# Side-chain substitutions in a minibinder against a homeobox-leucine zipper protein

A long, largely helical surface poses an awkward chemical problem: it offers little enclosure, and its nonpolar side chains lie among charged ones, so a binder must cover the former while accommodating the latter. The target here was a homeobox-leucine zipper protein from malvids, possibly one domain of it, and the binder was an 88-residue minibinder with two main helices. All structures and effects on binding came from a predictive model, and none was measured.

Target sequence: MEKKKRLTSEQLDSLESSFQEEIKLDPDRKMKLARELGLQPRQVAVWFQNRRARWKAKQLERLYDSLKLEFDAVSREKQKLQDEVS

Starting binder: MSEEEEEEEEEEEELEEFLEKQNRLQEKLKKLKKIIQQIREIIRSSGGTNSPSREELKELYKAFEEAEKELLEEAIEFIKDFKEEEEQ

Co-folded model of the target and the binder:
Amino acid sequence: MEKKKRLTSEQLDSLESSFQEEIKLDPDRKMKLARELGLQPRQVAVWFQNRRARWKAKQLERLYDSLKLEFDAVSREKQKLQDEVS
Amino acid sequence: MSEEEEEEEEEEEELEEFLEKQNRLQEKLKKLKKIIQQIREIIRSSGGTNSPSREELKELYKAFEEAEKELLEEAIEFIKDFKEEEEQ
Repeated sequence: MEKKKRLTSEQLDSLESSFQEEIKLDPDRKMKLARELGLQPRQVAVWFQNRRARWKAKQLERLYDSLKLEFDAVSREKQKLQDEVS
Repeated sequence: MSEEEEEEEEEEEELEEFLEKQNRLQEKLKKLKKIIQQIREIIRSSGGTNSPSREELKELYKAFEEAEKELLEEAIEFIKDFKEEEEQ
């Protein structure tokens, strides 16, 4: 099989830096990044879509962990205060 | 507009929805924390000798239970929506 063309590490680093600045990708920014990096606009869009999927999964994991910790703490405080009043 | 461009716009809209749901859950948790702070302040200021705030405490506990229900319902909905998206 022919080897798929791969992004260079310089292109990957630039895409990652751009994602860290802003995860949203409007058409003008897509075209600018494509031109700057020597990529097709669709390559930039697909890269952002894949990176975003990983980012979303991580955000949900962090949100779940954060909510569980804080909810448990708040529920214990509520119970403690109820016990003090009664 | 091409099929690819339509897909890309849909991806941006889905991101916005994800961020809005995430923000709403965080705001609901802040509301629970505020209610607990209000309850603590009433108990501390009353000193436990006069209970002029008994009805106020009752209302705050009720508000906490309602906010708790809203948070749990929205969190369950958010997790369901995300899992359905992953399966597609």

A script chose the substitutions, all of them in the binder. Each variant was compared with the parent sequence, meaning the best design up to that point.

## 1. F18E+Q22S

The binder with F18E+Q22S was predicted to bind far less avidly than the parent sequence. Binder F18 had rested against target W55, K56 and Q59, while Q22 only grazed target Q59 and L63. The variant could not be placed reliably. Exchanging an aromatic ring for a carboxylate plausibly removed useful nonpolar surface, although the substitutions were not separated.

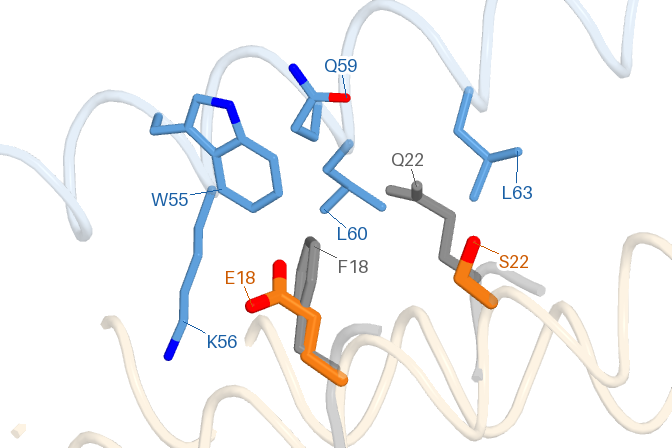
F18E+Q22S laid onto the parent pose near target W55, K56, Q59, L60 and L63, with old side chains gray, new ones orange and target residues blue. Dashes in these pictures mark polar contacts in a single prediction; only those that persist from model to model count as bonds in the text.

## 2. E8Q+E12V

The model suggested that E8Q+E12V hindered recognition of the target. Binder E8 had formed salt bridges with target K30 and R42; E12 had paired with target R52 and hydrogen-bonded to the target's L25 backbone. Q8 took over that backbone bond and V12 met target K24, but neither could supply a charge. Lost ion pairing was the likely cost, even though binder E4 picked up target K30.

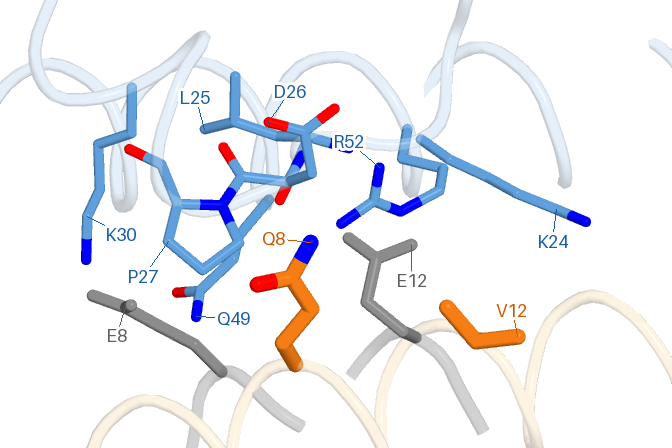
E8Q+E12V with target K24, L25, D26, P27, K30, Q49 and R52.

## 3. E4N+E11L

The modelled interaction of the E4N+E11L variant kept about the strength of the parent's, and the parent was retained. Binder position 4 still lay against target R42, and position 11 against target Q49. Neither glutamate had formed a salt bridge, which may explain why their charges were dispensable.

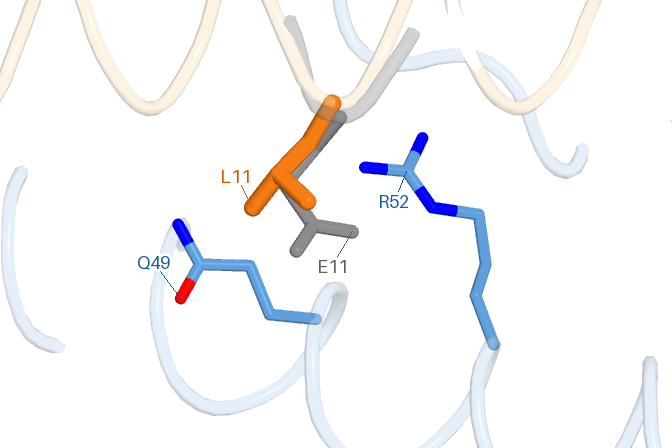
E11L with target Q49 and R52.

## 4. E8I

The binder with E8I was expected to bind less avidly than the parent sequence. Isoleucine gave up the salt bridges to target K30 and R42 and only brushed target L25 and K30. Binder E4 again paired with target K30, evidently without making up the loss. This single substitution supported a need for negative charge at position 8.

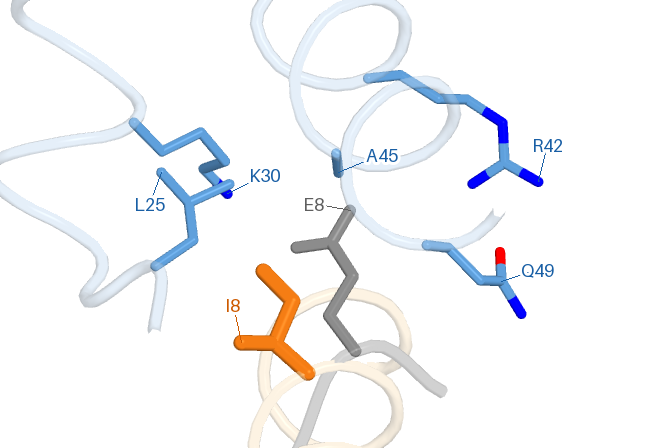
E8I with target L25, K30, R42, A45 and Q49.

## 5. F18L

According to the model, F18L hindered recognition of the target. The binder adopted a different pose, with L18 against target A53 instead of W55, K56 and Q59. Leucine is still hydrophobic, so the size or flat face of phenylalanine probably helped to fix the original arrangement.

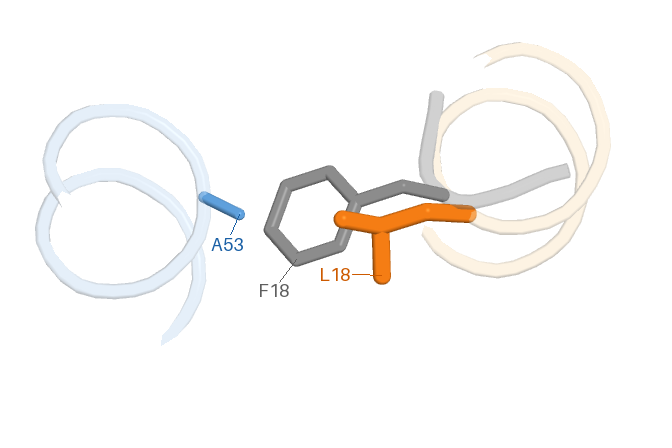
F18L with target A53, the parent binder superposed on the variant's pose.

## 6. L15D

The predicted interaction of the L15D variant lost much strength against the parent's. Binder L15 had nestled among target I23, K24 and R52, and with aspartate no dependable complex emerged. Despite their positive tips, lysine and arginine have nonpolar stems, and a short carboxylate was presumably a poor partner for these and for isoleucine.

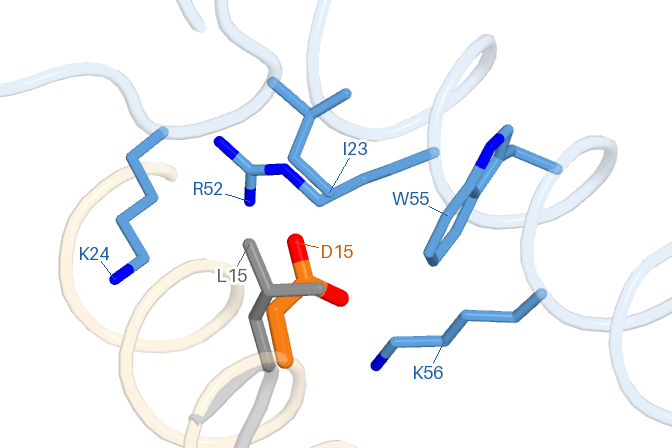
L15D laid onto the parent pose near target I23, K24, R52, W55 and K56.

## 7. A75F

The binder with A75F was predicted to bind more avidly than the parent sequence. A75, on the binder's second helix, had made no lasting contact, whereas phenylalanine reached target Y64 and L67. The ring apparently covered nonpolar surface that a methyl group could not reach. A75F was carried forward.

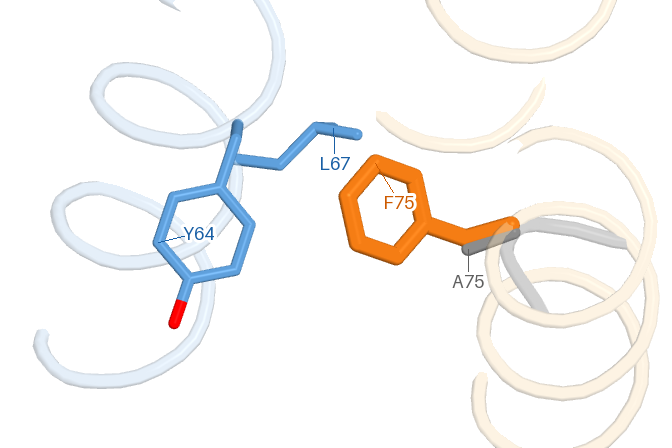
A75F with target Y64 and L67.

## 8. F18I+T49S

The model suggested that F18I+T49S severely hindered recognition. The pose shifted, I18 made only glancing contact with target A53, and binder E12 lost its hold on target L25. Binder loop position 49 stayed clear of the target with either residue. Loss of the ring was thus the likelier cause, consistent with F18L, though T49S was not tested alone.

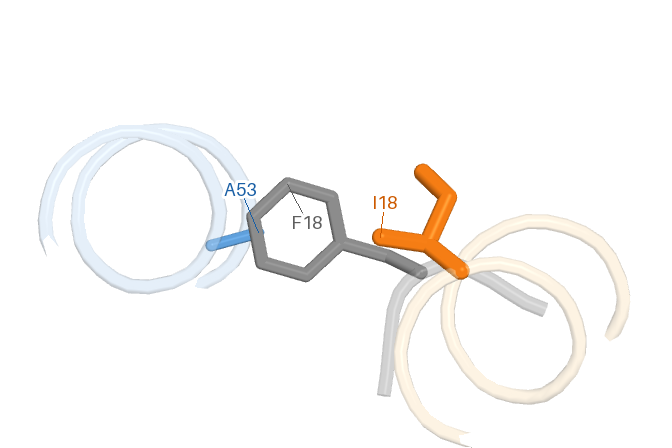
F18I with target A53, the parent binder superposed on the variant's pose.

## 9. F82I+E86L

The computed interaction of the F82I+E86L variant lost strength against the parent's. Binder F82 had spanned target K56, A57 and L60, but isoleucine retained only L60, and binder I79 also lost touch with that leucine. L86 newly reached target A53, and binder E85 paired with target K56. These gains may not have offset the reduced coverage at position 82.

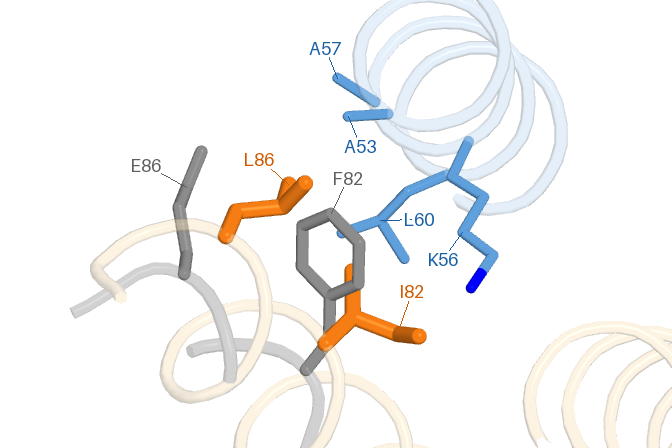
F82I+E86L with target A53, K56, A57 and L60.

## 10. Q22K+L25V

The binder with Q22K+L25V was expected to bind more avidly than the parent sequence. In the parent, binder Q22 had skimmed target Q59 and L63, and binder L25 had skimmed L63. K22 now hydrogen-bonded to target Q59, V25 settled against target L63 and L67, and binder F75 also gained L63. Longer polar reach or a snugger nonpolar fit could have been responsible. Both substitutions were carried forward.

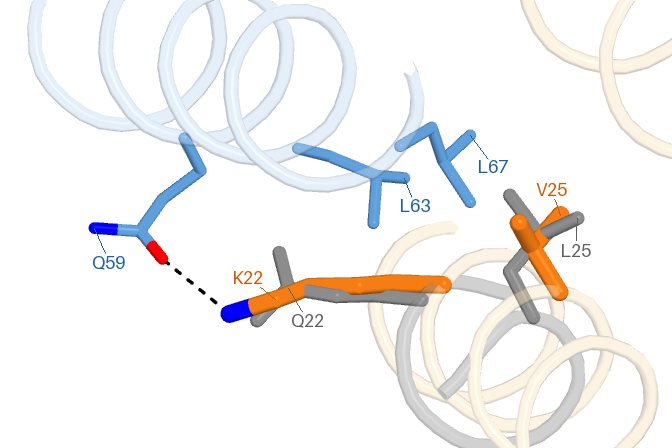
Q22K+L25V with target Q59, L63 and L67.

## 11. E8V+I79V

In the model, E8V+I79V hindered recognition of the target. Binder V79 preserved the contact with target L60, but V8 touched target P27 in place of the salt bridges to K30 and R42. Binder E7 also lost its pairing with target R42. As with E8I, disruption of this charged cluster seemed the main liability.

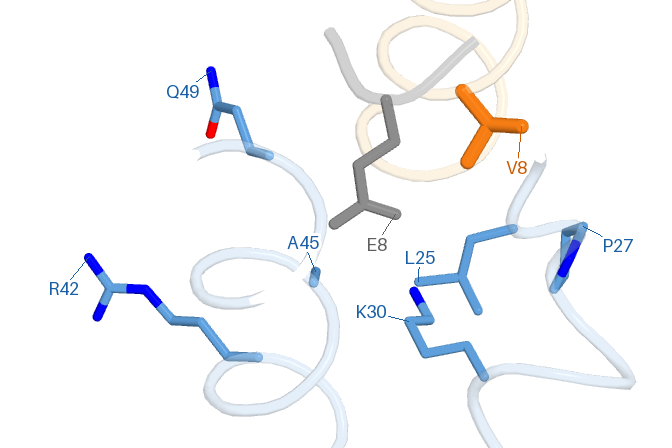
E8V with target L25, P27, K30, R42, A45 and Q49.

## 12. I43L+E85I

The predicted interaction of the I43L+E85I variant was weaker than the parent's. Binder position 43 moved from target L81 and V85 to K80 and E84, while position 85 lost its faint contact with target K56. Binder V25 and L29 left target L67, and binder R40 approached the like-charged target R76. These distributed changes could not be assigned to either substitution.

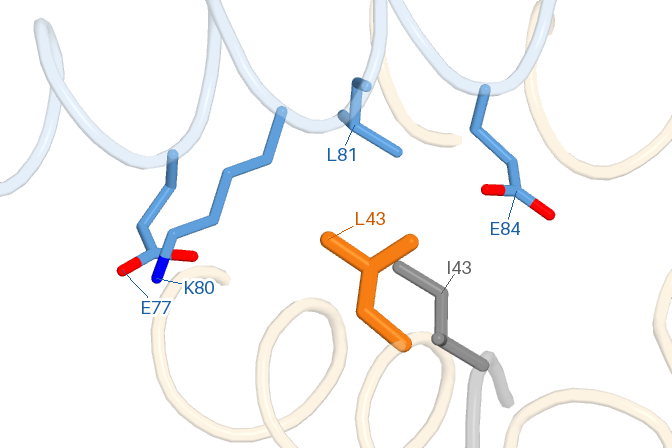
I43L with target E77, K80, L81 and E84, the parent binder superposed on the variant's pose.

## 13. E16Q

The binder with E16Q was predicted to bind about as avidly as the parent sequence, which was retained. The salt bridge from binder E16 to target K24 became a hydrogen bond. A neutral polar partner apparently sufficed for this lysine.

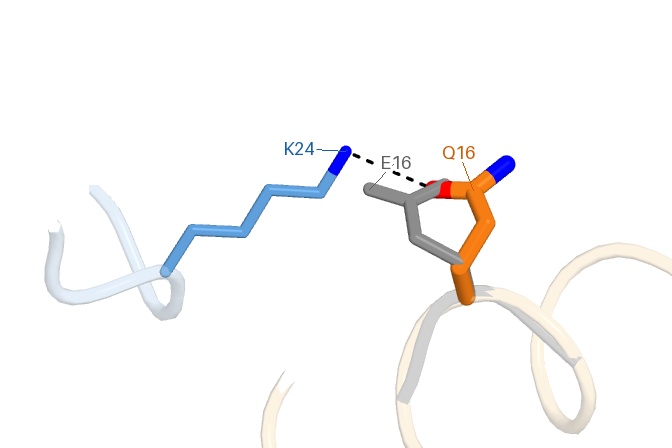
E16Q with target K24.

## 14. E8V+I79G

The model indicated that E8V+I79G greatly hindered recognition. Binder V8 made no persistent contact, G79 scarcely reached target L60, and binder E7 and E12 lost their bonds to target R42 and the L25 backbone, respectively. This variant differed from E8V+I79V only at position 79, so glycine accounted for the larger deficit, perhaps through lost nonpolar contact or a less stable helix.

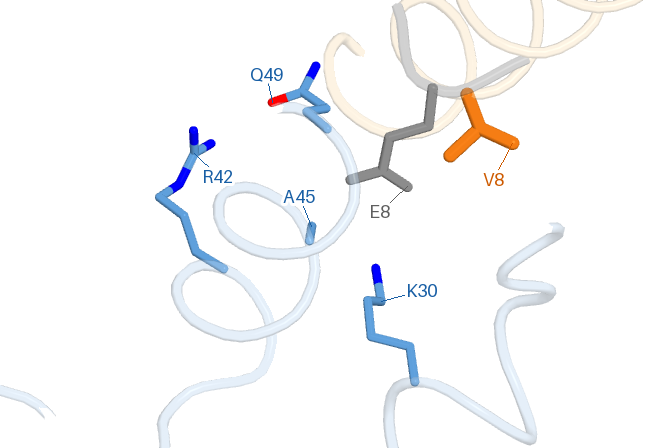
E8V with target K30, R42, A45 and Q49.

## 15. F18L+F64Y

The modelled interaction of the F18L+F64Y variant lost much strength against the parent's. Binder Y64 kept the phenylalanine's contacts with target V74 and K78. L18, however, met target L60 instead of W55, K56 and Q59, and binder E7 and E8 no longer paired with target R42. F18L had already been unfavorable in an earlier parent, but a cost from the added hydroxyl could not be excluded.

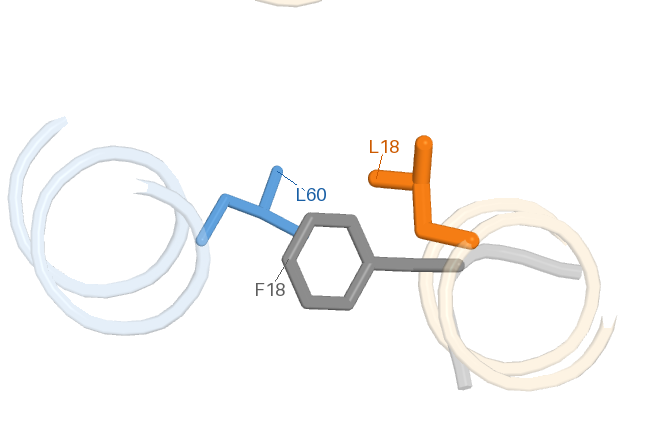
F18L with target L60, the parent binder superposed on the variant's pose.

## 16. F78N

The binder with F78N was expected to bind far less avidly than the parent sequence. Binder F78 had covered target L60 and L63, whereas asparagine made no sustained contact. The small polar amide presumably left these leucines poorly covered.

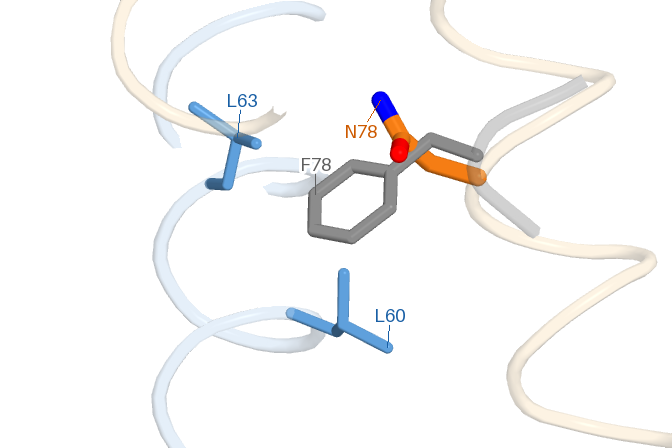
F78N with target L60 and L63.

## 17. E65L+E68F

The model suggested that E65L+E68F enhanced recognition of the target. Binder E68 had touched target F71, and phenylalanine engaged both F71 and L67. E65 had only grazed target K78, and L65 had no stable contact. Contacts on the first helix also shifted, with binder L32 leaving target F71 and I36 gaining target E70. Better nonpolar coverage at position 68 was a plausible explanation, although it was not isolated. Both substitutions were carried forward.

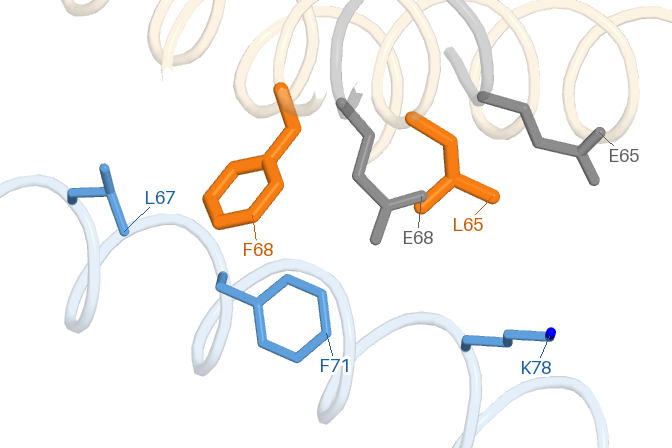
E65L+E68F with target L67, F71 and K78.

## 18. E14R+F68M

The computed interaction of the E14R+F68M variant kept roughly the strength of the parent's, and the parent was retained. Binder position 14 remained marginal to target K56 despite the charge reversal. M68 preserved contact with target L67 and F71, and binder L72 gained L67. Position 68 therefore seemed to accept a large nonpolar side chain without requiring a ring.

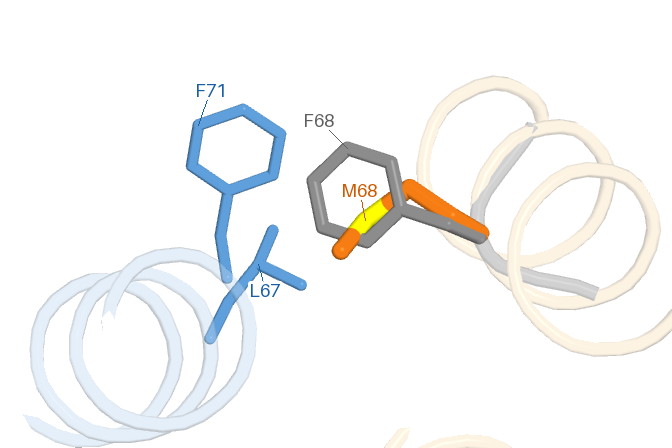
F68M with target L67 and F71.

## Final design and preferences of the site

The best design was variant 17, which carried Q22K+L25V+E65L+E68F+A75F. It was predicted to bind far better than the starting binder, with a confidently modelled interface.

Final binder: MSEEEEEEEEEEEELEEFLEKKNRVQEKLKKLKKIIQQIREIIRSSGGTNSPSREELKELYKAFLEAFKELLEEFIEFIKDFKEEEEQ

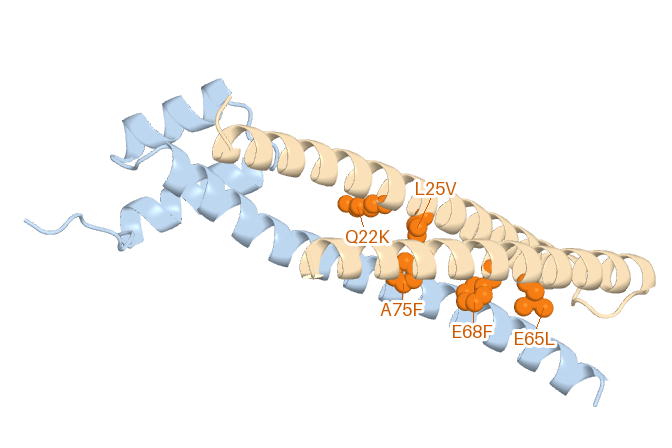
The whole final complex, with the target pale blue, the binder pale orange and side chains that differ from the start as orange spheres.

At the basic end of the site, the predictions favored glutamate at binder position 8, facing target K30 and R42. Binder E7 and E12 paired with target R42 and R52, though neither was tested alone. Charge mattered less at binder positions 4, 11, 14 and 16. In the middle, the model favored nonpolar L15 against target I23, K24 and R52, and F18 against target W55, K56 and Q59. Binder K22 and V25 were favored as a pair beside target Q59 and L63.

Along the target's nonpolar stripe of L60, L63, Y64, L67 and F71, the predictions favored phenylalanine at binder positions 75 and 78, probably also at 82, and phenylalanine or methionine at 68. They argued against removing the charge at 8, introducing a carboxylate at 15, replacing the ring at 18 even with an aliphatic side chain, or placing a small polar residue at 78 or glycine at 79.